# Side-chain substitutions in a nanobody against Omega-protein

The target was Omega-protein from the Terrabacteria group.

Target sequence: MATLVIVESPAKAKKIAGYLGQGYIVRASLGHVRDLPASKGEIPERYRQEPWAPLGVHPQTFTPIYVVPAAKRQPVRELQQLALKADAVLFASDMDREGEAISYHLSRLLKVDQPVRLVFTEITREALQEALRNTRPLDLRLVAAQEARRVIDRLVGYRVSPLLWTSVGGKLSAGRVQSAALMLLASREMARMKFRAATF

Starting nanobody, numbered sequentially rather than by an antibody scheme: EVQLVESGGGLVQPGGSLRLSCAASGGTSSIYAIGWFRQAPGKEREFVAAIRRDDGITAYADSVKGRFTISADNSKNTAYLQMNSLKPEDTAVYYCAKVDSGRASDWGQGTLVTVSS

Backbone model:
């Protein structure tokens, strides 16, 4: 029985496995494991009749459709199999919003209710041992920030203005505090990206 | 509350086969995966196999890969462990459990499998 540790790259996985030793299985996620649909064929069947489905983002709530890209299906399957037989799972992606989002998406795919982050500033034996003693939960604000960025990029690519999606907006609820923050960040980022997109 | 009941254990000769069943009742909609574990006399309980209900993803211990097959019938809330090419080392009490990634819970009572000449 072993602890599964998931990192972003094979090179990091090899180094970390060398320092952790027995009782640990270290594997790479190889970057993002879920993303917005890249084509009509990737859109899940339950959404295909929705007029917004090609956008991949609900126009009122800004809820994204996340899918596992074909190239990531086998790596994800291998991680799922390892997680089923592991004693524990630790999410050791980098300490930024992209790494936090990778950890979040993996936790959903692996069905880990309370994902535990292993966070370290350098790959040394001492730093990893300290990280093992001082684990933390997911930072949902970082996850929301990455999601906002990805949603904005999709909206810019489809040339959807912020006024369009705010004009169809819904009422805020207790369960949608993250959506409100996403909408505010998206509006400010869209203004900056619209200026840059016009200079292409 | 989930209740798991194992059946199908018994005595079998080396090279033989057995099929274990794990019937789930109670709050079965909360079951994400069902797993099989075993405990030989004087040893710690060890993982054998598990299957995720919603997509059929399976995992096996290296010692049983190629010989054991886990499956599920969700309409009967039952998981099965087909054990082929049995060896004396497979002698143990076999338990099923509700599995969440990184944790097993709601253990059954166990069923004895004896592989002996």
């Amino acid at each position: 029985m072993a602890t599964l540790v998931i990192v972003e790259s094979p090179a990091k996985a090899k180094k970390i496995a060398g320092y952790l030793g027995q009782g640990y299985i270290v594997r790479a996620s190889l970057g993002h494991v879920r993303d917005l649909p890249a084509s009509k064929g990737e859109i899940p069947e339950r959404y295909r009749q929705e007029p917004w489905a090609p956008l991949g983002v609900h126009p009122q709530t800004f809820t994204p459709i996340y899918v596992v890209p074909a190239a990531k299906r086998q790596p994800v399957r291998e991680l799922q199999q390892l997680a089923l037989k592991a004693d524990a799972v630790l999410f050791a992606s980098d300490m930024d919003r992209e790494g936090e989002a990778i950890s979040y998406h993996l936790s959903r795919l692996l069905k880990v209710d309370q994902p535990v982050r292993l966070v370290f500033t350098e790959i040394t034996r001492e730093a990893l041992q300290e990280a093992l003693r001082n684990t933390r939960p997911l930072d949902l604000r970082l996850v929301a920030a990455q999601e906002a960025r990805r949603v904005i990029d999709r909206l810019v690519g489809y040339r959807v203005s912020p006024l369009l999606w705010t004009s169809v907006g819904g009422k805020l609820s207790a369960g949608r505090v993250q959506s409100a923050a996403l909408m505010l960040l998206a509006s400010r980022e869209m203004a900056r990206m619209k200026f840059r997109a016009a200079t292409f | 509350e989930v209740q798991l009941v194992e059946s199908g254990g018994g005595l079998v000769q080396p090279g033989g086969s057995l099929r274990l069943s794990c019937a789930a009742s109670g709050g079965t909609s909360s079951i994400y995966a069902i797993g099989w574990f075993r405990q030989a006399p004087g040893k710690e309980r060890e993982f054998v196999a598990a299957i995720r209900r919603d997509d059929g993803i399976t995992a096996y211990a290296d010692s049983v890969k190629g010989r054991f097959t886990i499956s599920a019938d969700n309409s009967k809330n039952t998981a099965y462990l087909q054990m082929n090419s049995l060896k004396p080392e497979d002698t143990a009490v076999y338990y099923c459990a509700k599995v969440d990634s990184g944790r097993a819970s709601d253990w059954g009572q166990g069923t004895l499998v004896t592989v002996s000449s």

All structures and binding effects described here were predicted by computation, and none was measured.

## 1. Glycine 102 to serine

Changing glycine 102 to serine in the nanobody's CDR3 impaired predicted binding relative to the starting design. Gly102 had only grazed the target's Ala83, Ala86, Asp87 and Ala88, where a helix runs through a loop into a strand. Serine settled against Ala88, but that contact may not have repaid the loss of glycine's backbone freedom. The starting design remained the running best.

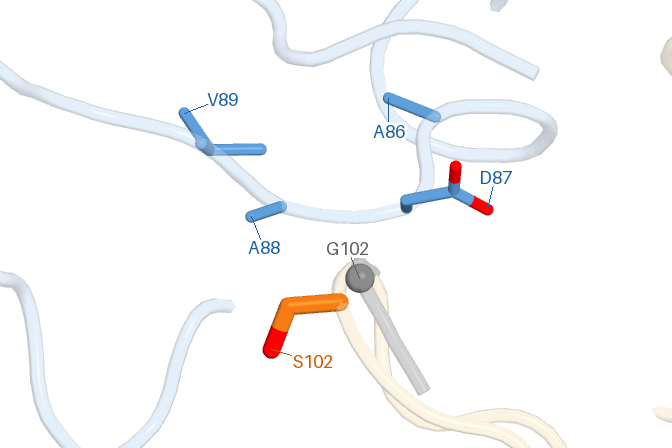
Glycine 102 to serine near the target's Ala86, Asp87, Ala88 and Val89, with the old side chain gray, the new one orange and target residues blue. These views use one predicted model apiece and draw its polar contacts as dashes; the text goes by what most predictions agree on, which may be fewer bonds.

## 2. Alanine 50 to methionine and glycine 102 to serine

Alanine 50 to methionine, combined with glycine 102 to serine, seemed in the model to hurt binding severely. The mutant could not be placed reliably on the target and was dropped. Ala50, in CDR2, had rested against the target's helical Leu84. Since Ser102 alone had done less harm, methionine probably added to the damage, perhaps by crowding a space suited to a methyl group.

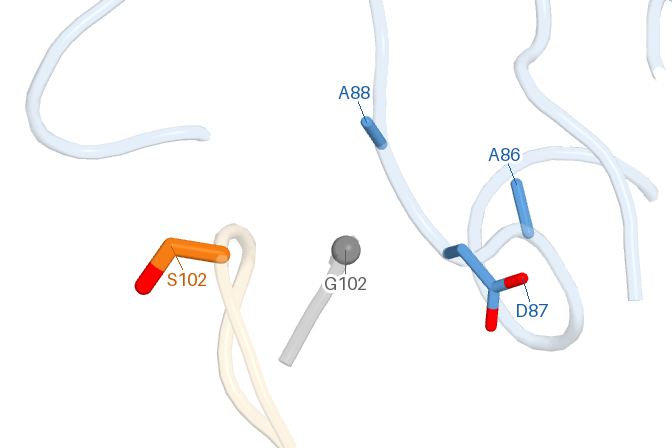
Glycine 102 to serine, overlaid on the earlier design's pose, with the target's Ala86, Asp87 and Ala88.

## 3. Serine 101 to tyrosine

Serine 101 to tyrosine, applied to CDR3, yielded a far looser predicted binder. Ser101 had lain against the target's Ala83 and formed a hydrogen bond to the backbone of Leu110. No dependable binding geometry emerged with tyrosine, whose ring was probably too large for so close an approach. The substitution was not kept.

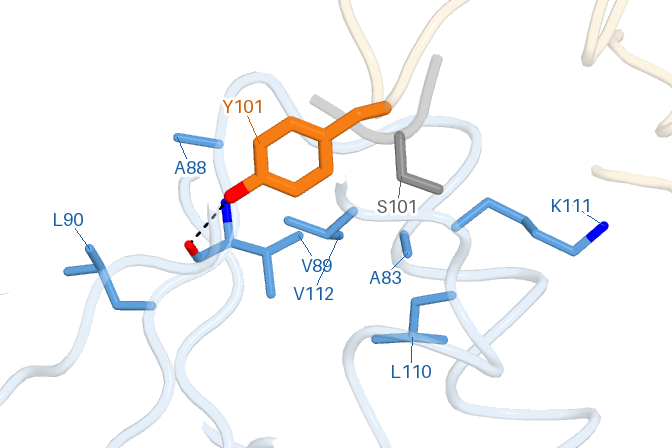
Serine 101 to tyrosine among the target's Ala83, Ala88, Val89, Leu90, Leu110, Lys111 and Val112.

## 4. Isoleucine 57 to glutamate

Isoleucine 57 to glutamate greatly weakened computed binding. Ile57, in CDR2, had leaned on the target's helical Gln80, whereas the mutant's placement was uncertain. Although Gln80 is polar, its methylene groups offer a surface for nonpolar packing, and a carboxylate may have been costly to shield from water there. Isoleucine stayed.

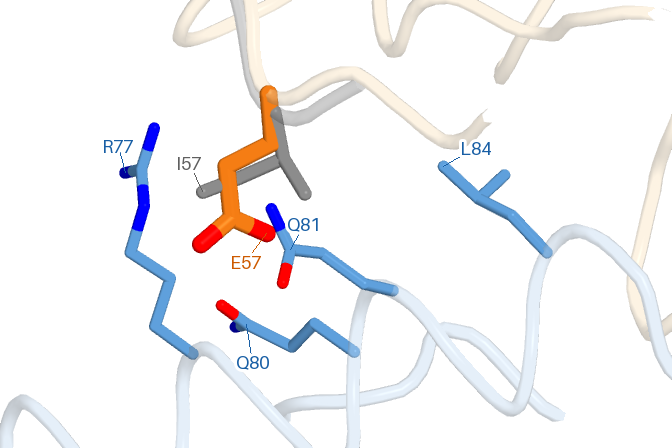
Isoleucine 57 to glutamate, overlaid on the earlier design's pose, with the target's Arg77, Gln80, Gln81 and Leu84.

## 5. Glycine 102 to valine

Predicted affinity after changing glycine 102 to valine stood far below that of the running best. Glycine's light touch on the target between Ala83 and Ala88 gave way to a complex too uncertain to interpret. Valine branches next to the backbone and may have restricted CDR3 more than serine had. It was discarded.

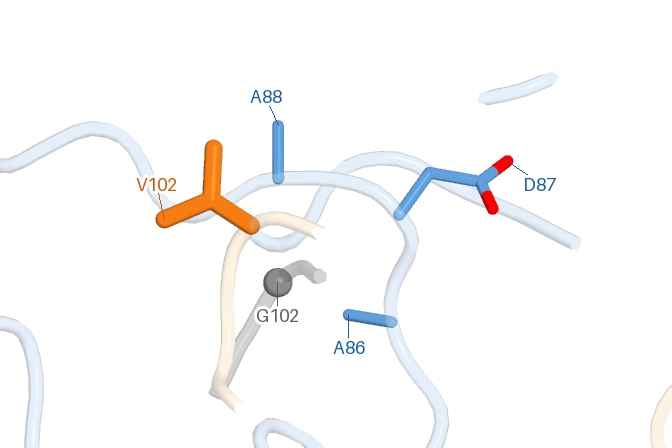
Glycine 102 to valine beside the target's Ala86, Asp87 and Ala88.

## 6. Glycine 102 to asparagine

With glycine 102 changed to asparagine, modelled binding suffered. Asn102 merely brushed the target's Ala86, Asp87, Ala88 and Val89 and no longer reached Ala83. Asparagine tolerates some backbone conformations typical of glycine, which could explain why it fared better than valine, but its amide found no hydrogen-bond partner on the target. The starting design remained the running best.

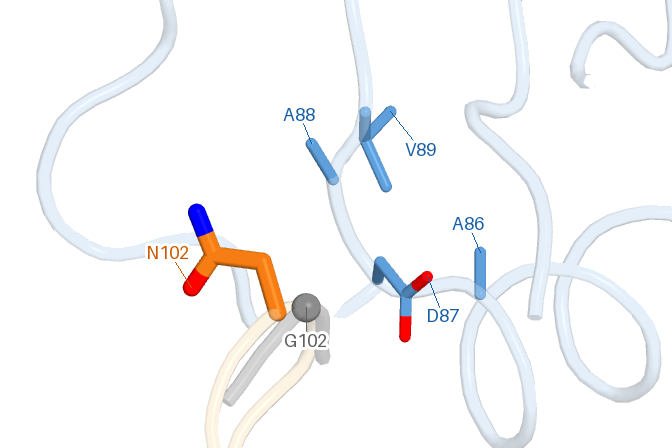
Glycine 102 to asparagine beside the target's Ala86, Asp87, Ala88 and Val89.

## 7. Tyrosine 32 to proline and aspartate 54 to serine

The model indicated sharply impaired binding for tyrosine 32 to proline together with aspartate 54 to serine. Tyr32, in CDR1, had hydrogen-bonded to the backbone of the target's Leu110 and packed against Lys111, while Asp54, in CDR2, had formed a salt bridge with that same lysine. Proline lacks the aromatic ring and hydroxyl, and serine lacks the charge. The mutant had no credible placement and was set aside, with neither substitution separately accountable.

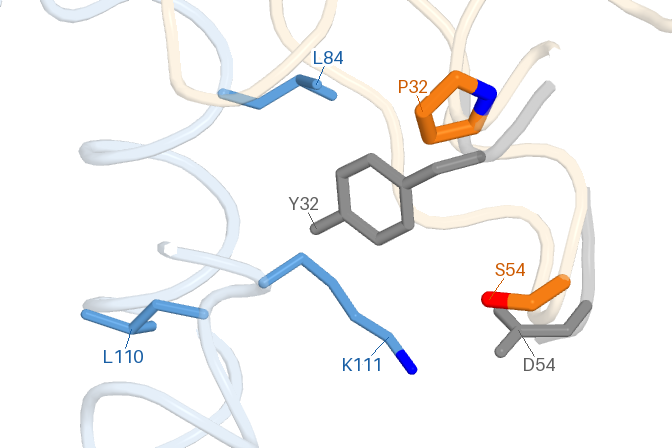
Tyrosine 32 to proline and aspartate 54 to serine, with the target's Leu84, Leu110 and Lys111.

## 8. Arginine 52 to lysine

Arginine 52 to lysine, in CDR2, seemed to help predicted binding. Arg52 had packed against the target's Gln80 and Leu84 and hydrogen-bonded to the backbone of Leu109, but its positive charge lay close to Lys111. Lysine kept only the Leu84 contact, while the nanobody's Ile57 gained one with Gln81. Lysine is also positive, but it no longer sat beside Lys111, so relief of repulsion may have outweighed the lost contacts. This mutant became the running best.

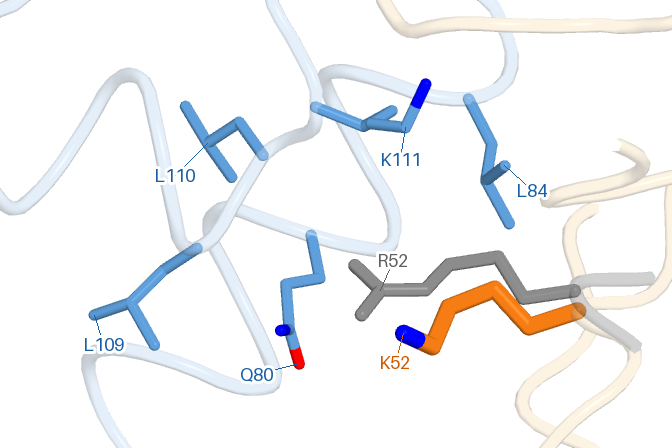
Arginine 52 to lysine with the target's Gln80, Leu84, Leu109, Leu110 and Lys111.

## 9. Tyrosine 32 to phenylalanine

Tyrosine 32 to phenylalanine, applied to the new running best, yielded a looser binder in the prediction. In the Lys52 background, Tyr32 had hydrogen-bonded to the backbone of the target's Leu109, the former partner of Arg52. Phenylalanine preserved the packing on Lys111 but lost that bond. Because the two residues differ only by a hydroxyl, the bond appeared to be worth having, and tyrosine was retained.

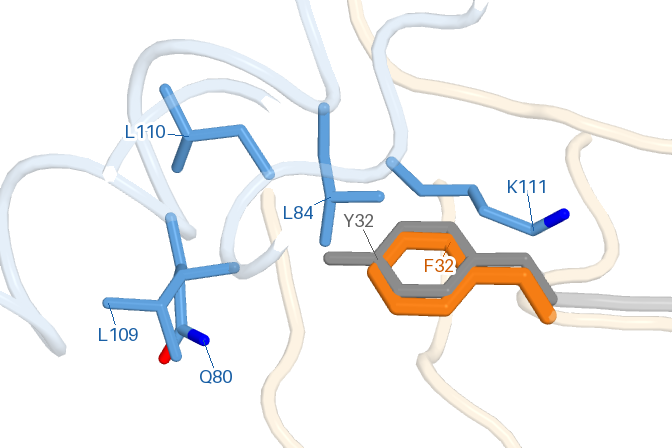
Tyrosine 32 to phenylalanine with the target's Gln80, Leu84, Leu109, Leu110 and Lys111.

## 10. Valine 99 to asparagine and serine 101 to tyrosine

Valine 99 to asparagine, paired with serine 101 to tyrosine, weakened computed binding drastically. In CDR3, Val99 had only skimmed the target's Leu84, whereas Ser101 had fitted against Ala83 and Leu110 and bonded to the latter's backbone. The mutant's position on the target was unresolved, and it was dropped. Tyr101 had been similarly damaging alone, so little could be concluded about Asn99.

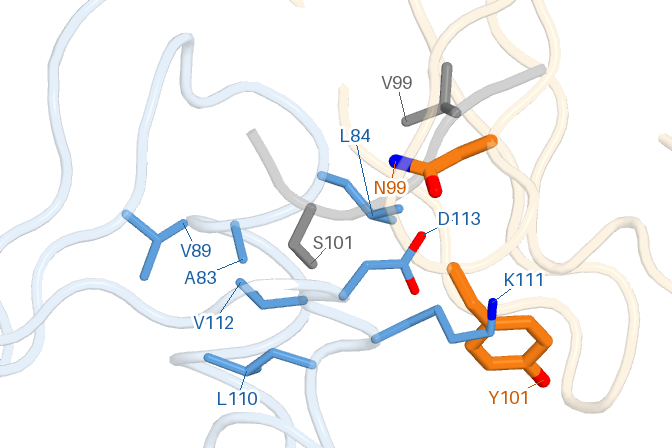
Serine 101 to tyrosine and valine 99 to asparagine, overlaid on the earlier design's pose, with the target's Ala83, Leu84, Val89 and Leu110 through Asp113.

## 11. Isoleucine 57 to leucine and valine 99 to alanine

Expected affinity after changing isoleucine 57 to leucine and valine 99 to alanine stood above that of the running best. Ile57 had by then been touching the target's Arg77 and Gln81, and leucine added Gln80. Ala99, like valine, made only marginal contact with Leu84. The target's Lys85 gained packing from the nanobody's Ala59 and a salt bridge with Asp62, and was no longer close to the like-charged Lys65.

A better fit along the helix was a plausible explanation, although neither substitution was tested alone. Both were carried forward in the new running best.

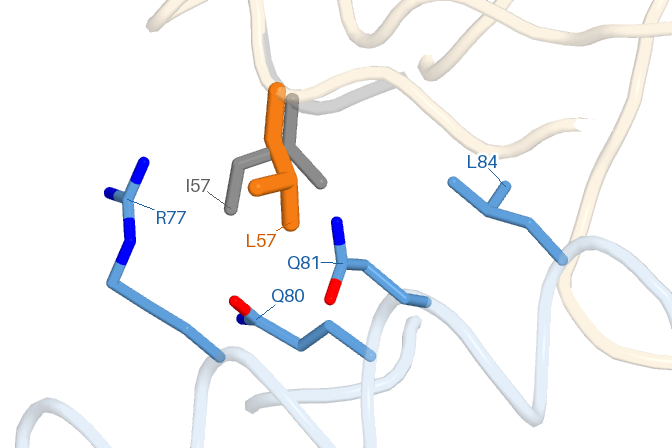
Isoleucine 57 to leucine with the target's Arg77, Gln80, Gln81 and Leu84.

## 12. Leucine 57 to valine

When leucine 57 was changed to valine, predicted binding suffered. The shorter side chain kept the target's Arg77 and Gln81 but lost Gln80, which the nanobody's Lys52 picked up. Farther away, Tyr32 lost its packing on the target's Leu84, Ala59 lost its packing on Lys85, and Gly102 lost a backbone hydrogen bond with Ala83. Leucine's reach thus seemed to help seat the whole nanobody, and it was kept.

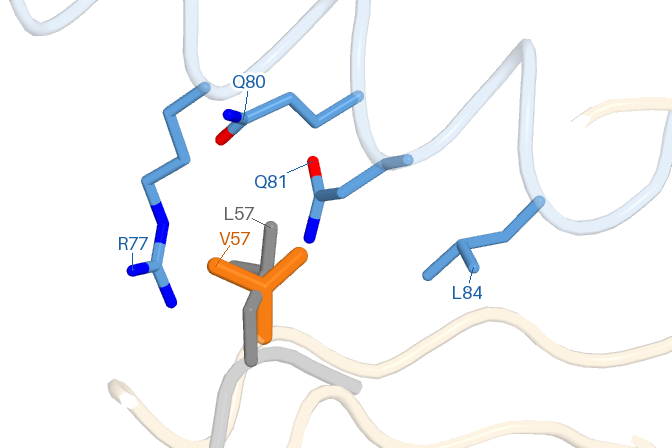
Leucine 57 to valine with the target's Arg77, Gln80, Gln81 and Leu84.

## 13. Glycine 102 to threonine

Model output for glycine 102 to threonine showed impaired binding. Threonine packed against the target's Ala86, Asp87 and Ala88 but gave up glycine's backbone-to-backbone hydrogen bond with Ala83. The nanobody's Ala59 also lost contact with Lys85, as did Ser101 with Leu110. Every side chain tried at position 102 had done worse than glycine, suggesting that backbone placement mattered more than added surface. The running best was unchanged.

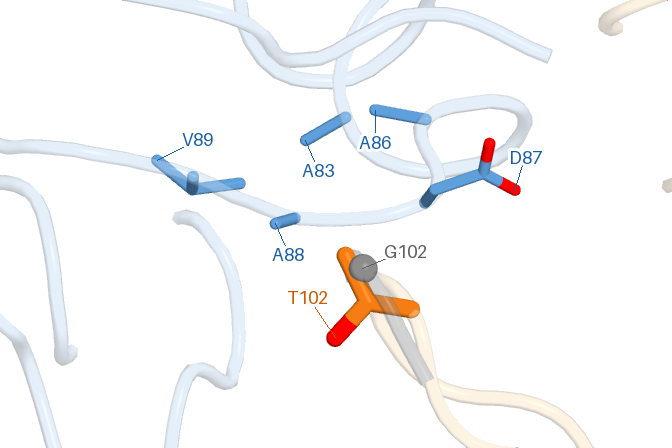
Glycine 102 to threonine with the target's Ala83, Ala86, Asp87, Ala88 and Val89.

## 14. Serine 101 to glycine

Serine 101 to glycine appeared to help binding in the model. Serine had packed on the target's Ala83 and Leu110 and bonded to the Leu110 backbone. Glycine surrendered the packing but formed backbone-to-backbone hydrogen bonds with Leu110 and Lys111, while the nanobody's Ala59 lost contact with Leu84. Removing the side chain probably let CDR3 lie more snugly against the target's main chain, consistent with the poor results for tyrosine. This mutant became the running best.

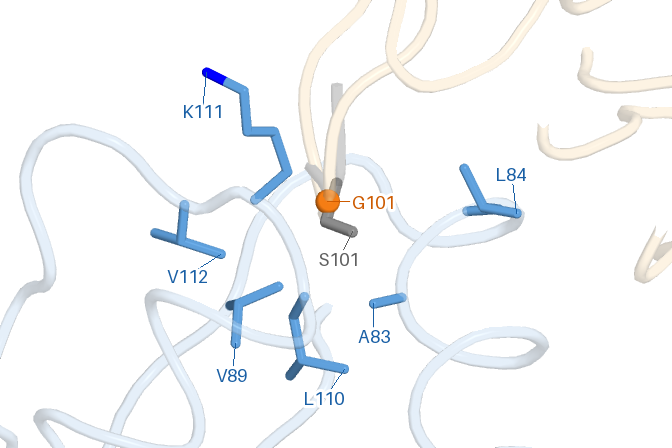
Serine 101 to glycine with the target's Ala83, Leu84, Val89, Leu110, Lys111 and Val112.

## 15. Aspartate 100 to glutamate and glycine 101 to lysine

Aspartate 100 to glutamate and glycine 101 to lysine, applied together, yielded a much looser predicted binder with no trustworthy placement. Asp100, in CDR3, had packed on the target's Lys111 while lying near the like-charged Asp113, and glutamate preserved that charge on a longer arm. Lysine introduced bulk and positive charge where Gly101 had bonded to the backbones of Leu110 and Lys111. Crowding or repulsion was plausible, but the substitutions' effects could not be separated. Neither was kept.

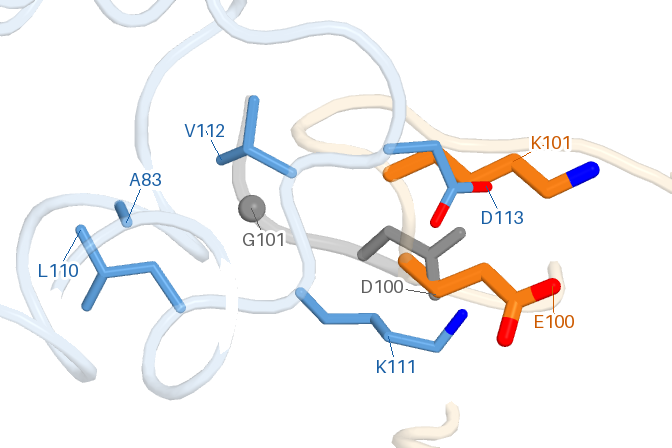
Glycine 101 to lysine and aspartate 100 to glutamate, overlaid on the earlier design's pose, with the target's Ala83 and Leu110 through Asp113.

## The best design and the target's preferences

The best design was mutant 14, which carried arginine 52 to lysine, isoleucine 57 to leucine, valine 99 to alanine and serine 101 to glycine. Its predicted binding was far better than that of the starting nanobody, and its interface was modelled with confidence.

Final sequence: EVQLVESGGGLVQPGGSLRLSCAASGGTSSIYAIGWFRQAPGKEREFVAAIKRDDGLTAYADSVKGRFTISADNSKNTAYLQMNSLKPEDTAVYYCAKADGGRASDWGQGTLVTVSS

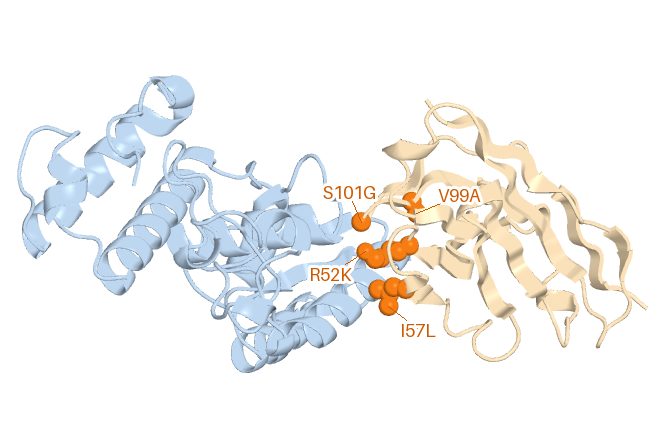
The final complex, with the target pale blue, the nanobody pale orange and side chains that differ from the start as orange spheres.

Along the target's helix from Arg77 to Lys85, the predictions favored well-fitted packing. The nanobody's Leu57 spanned Arg77, Gln80 and Gln81, while Tyr32, Phe47, Ala50 and Lys52 gathered around Leu84. Ala59 lay against Gln81 and Lys85, and the backbones of Thr58 and Tyr60 hydrogen-bonded to those residues, respectively. Position 57 did best with a nonpolar side chain of leucine's reach, and position 50 probably needed to stay small.

At the target's Leu109 to Lys111 and at Ala83, the predictions favored hydrogen bonds to the main chain. These came from the nanobody's Tyr32, which did better with its hydroxyl, and from glycines at 101 and 102. Lysine was preferred to arginine at 52, apparently because it kept its charge away from the target's Lys111. The changes to avoid were bulk at 101, any of the tested side chains at 102, a shorter or acidic residue at 57, and loss of the tyrosine at 32.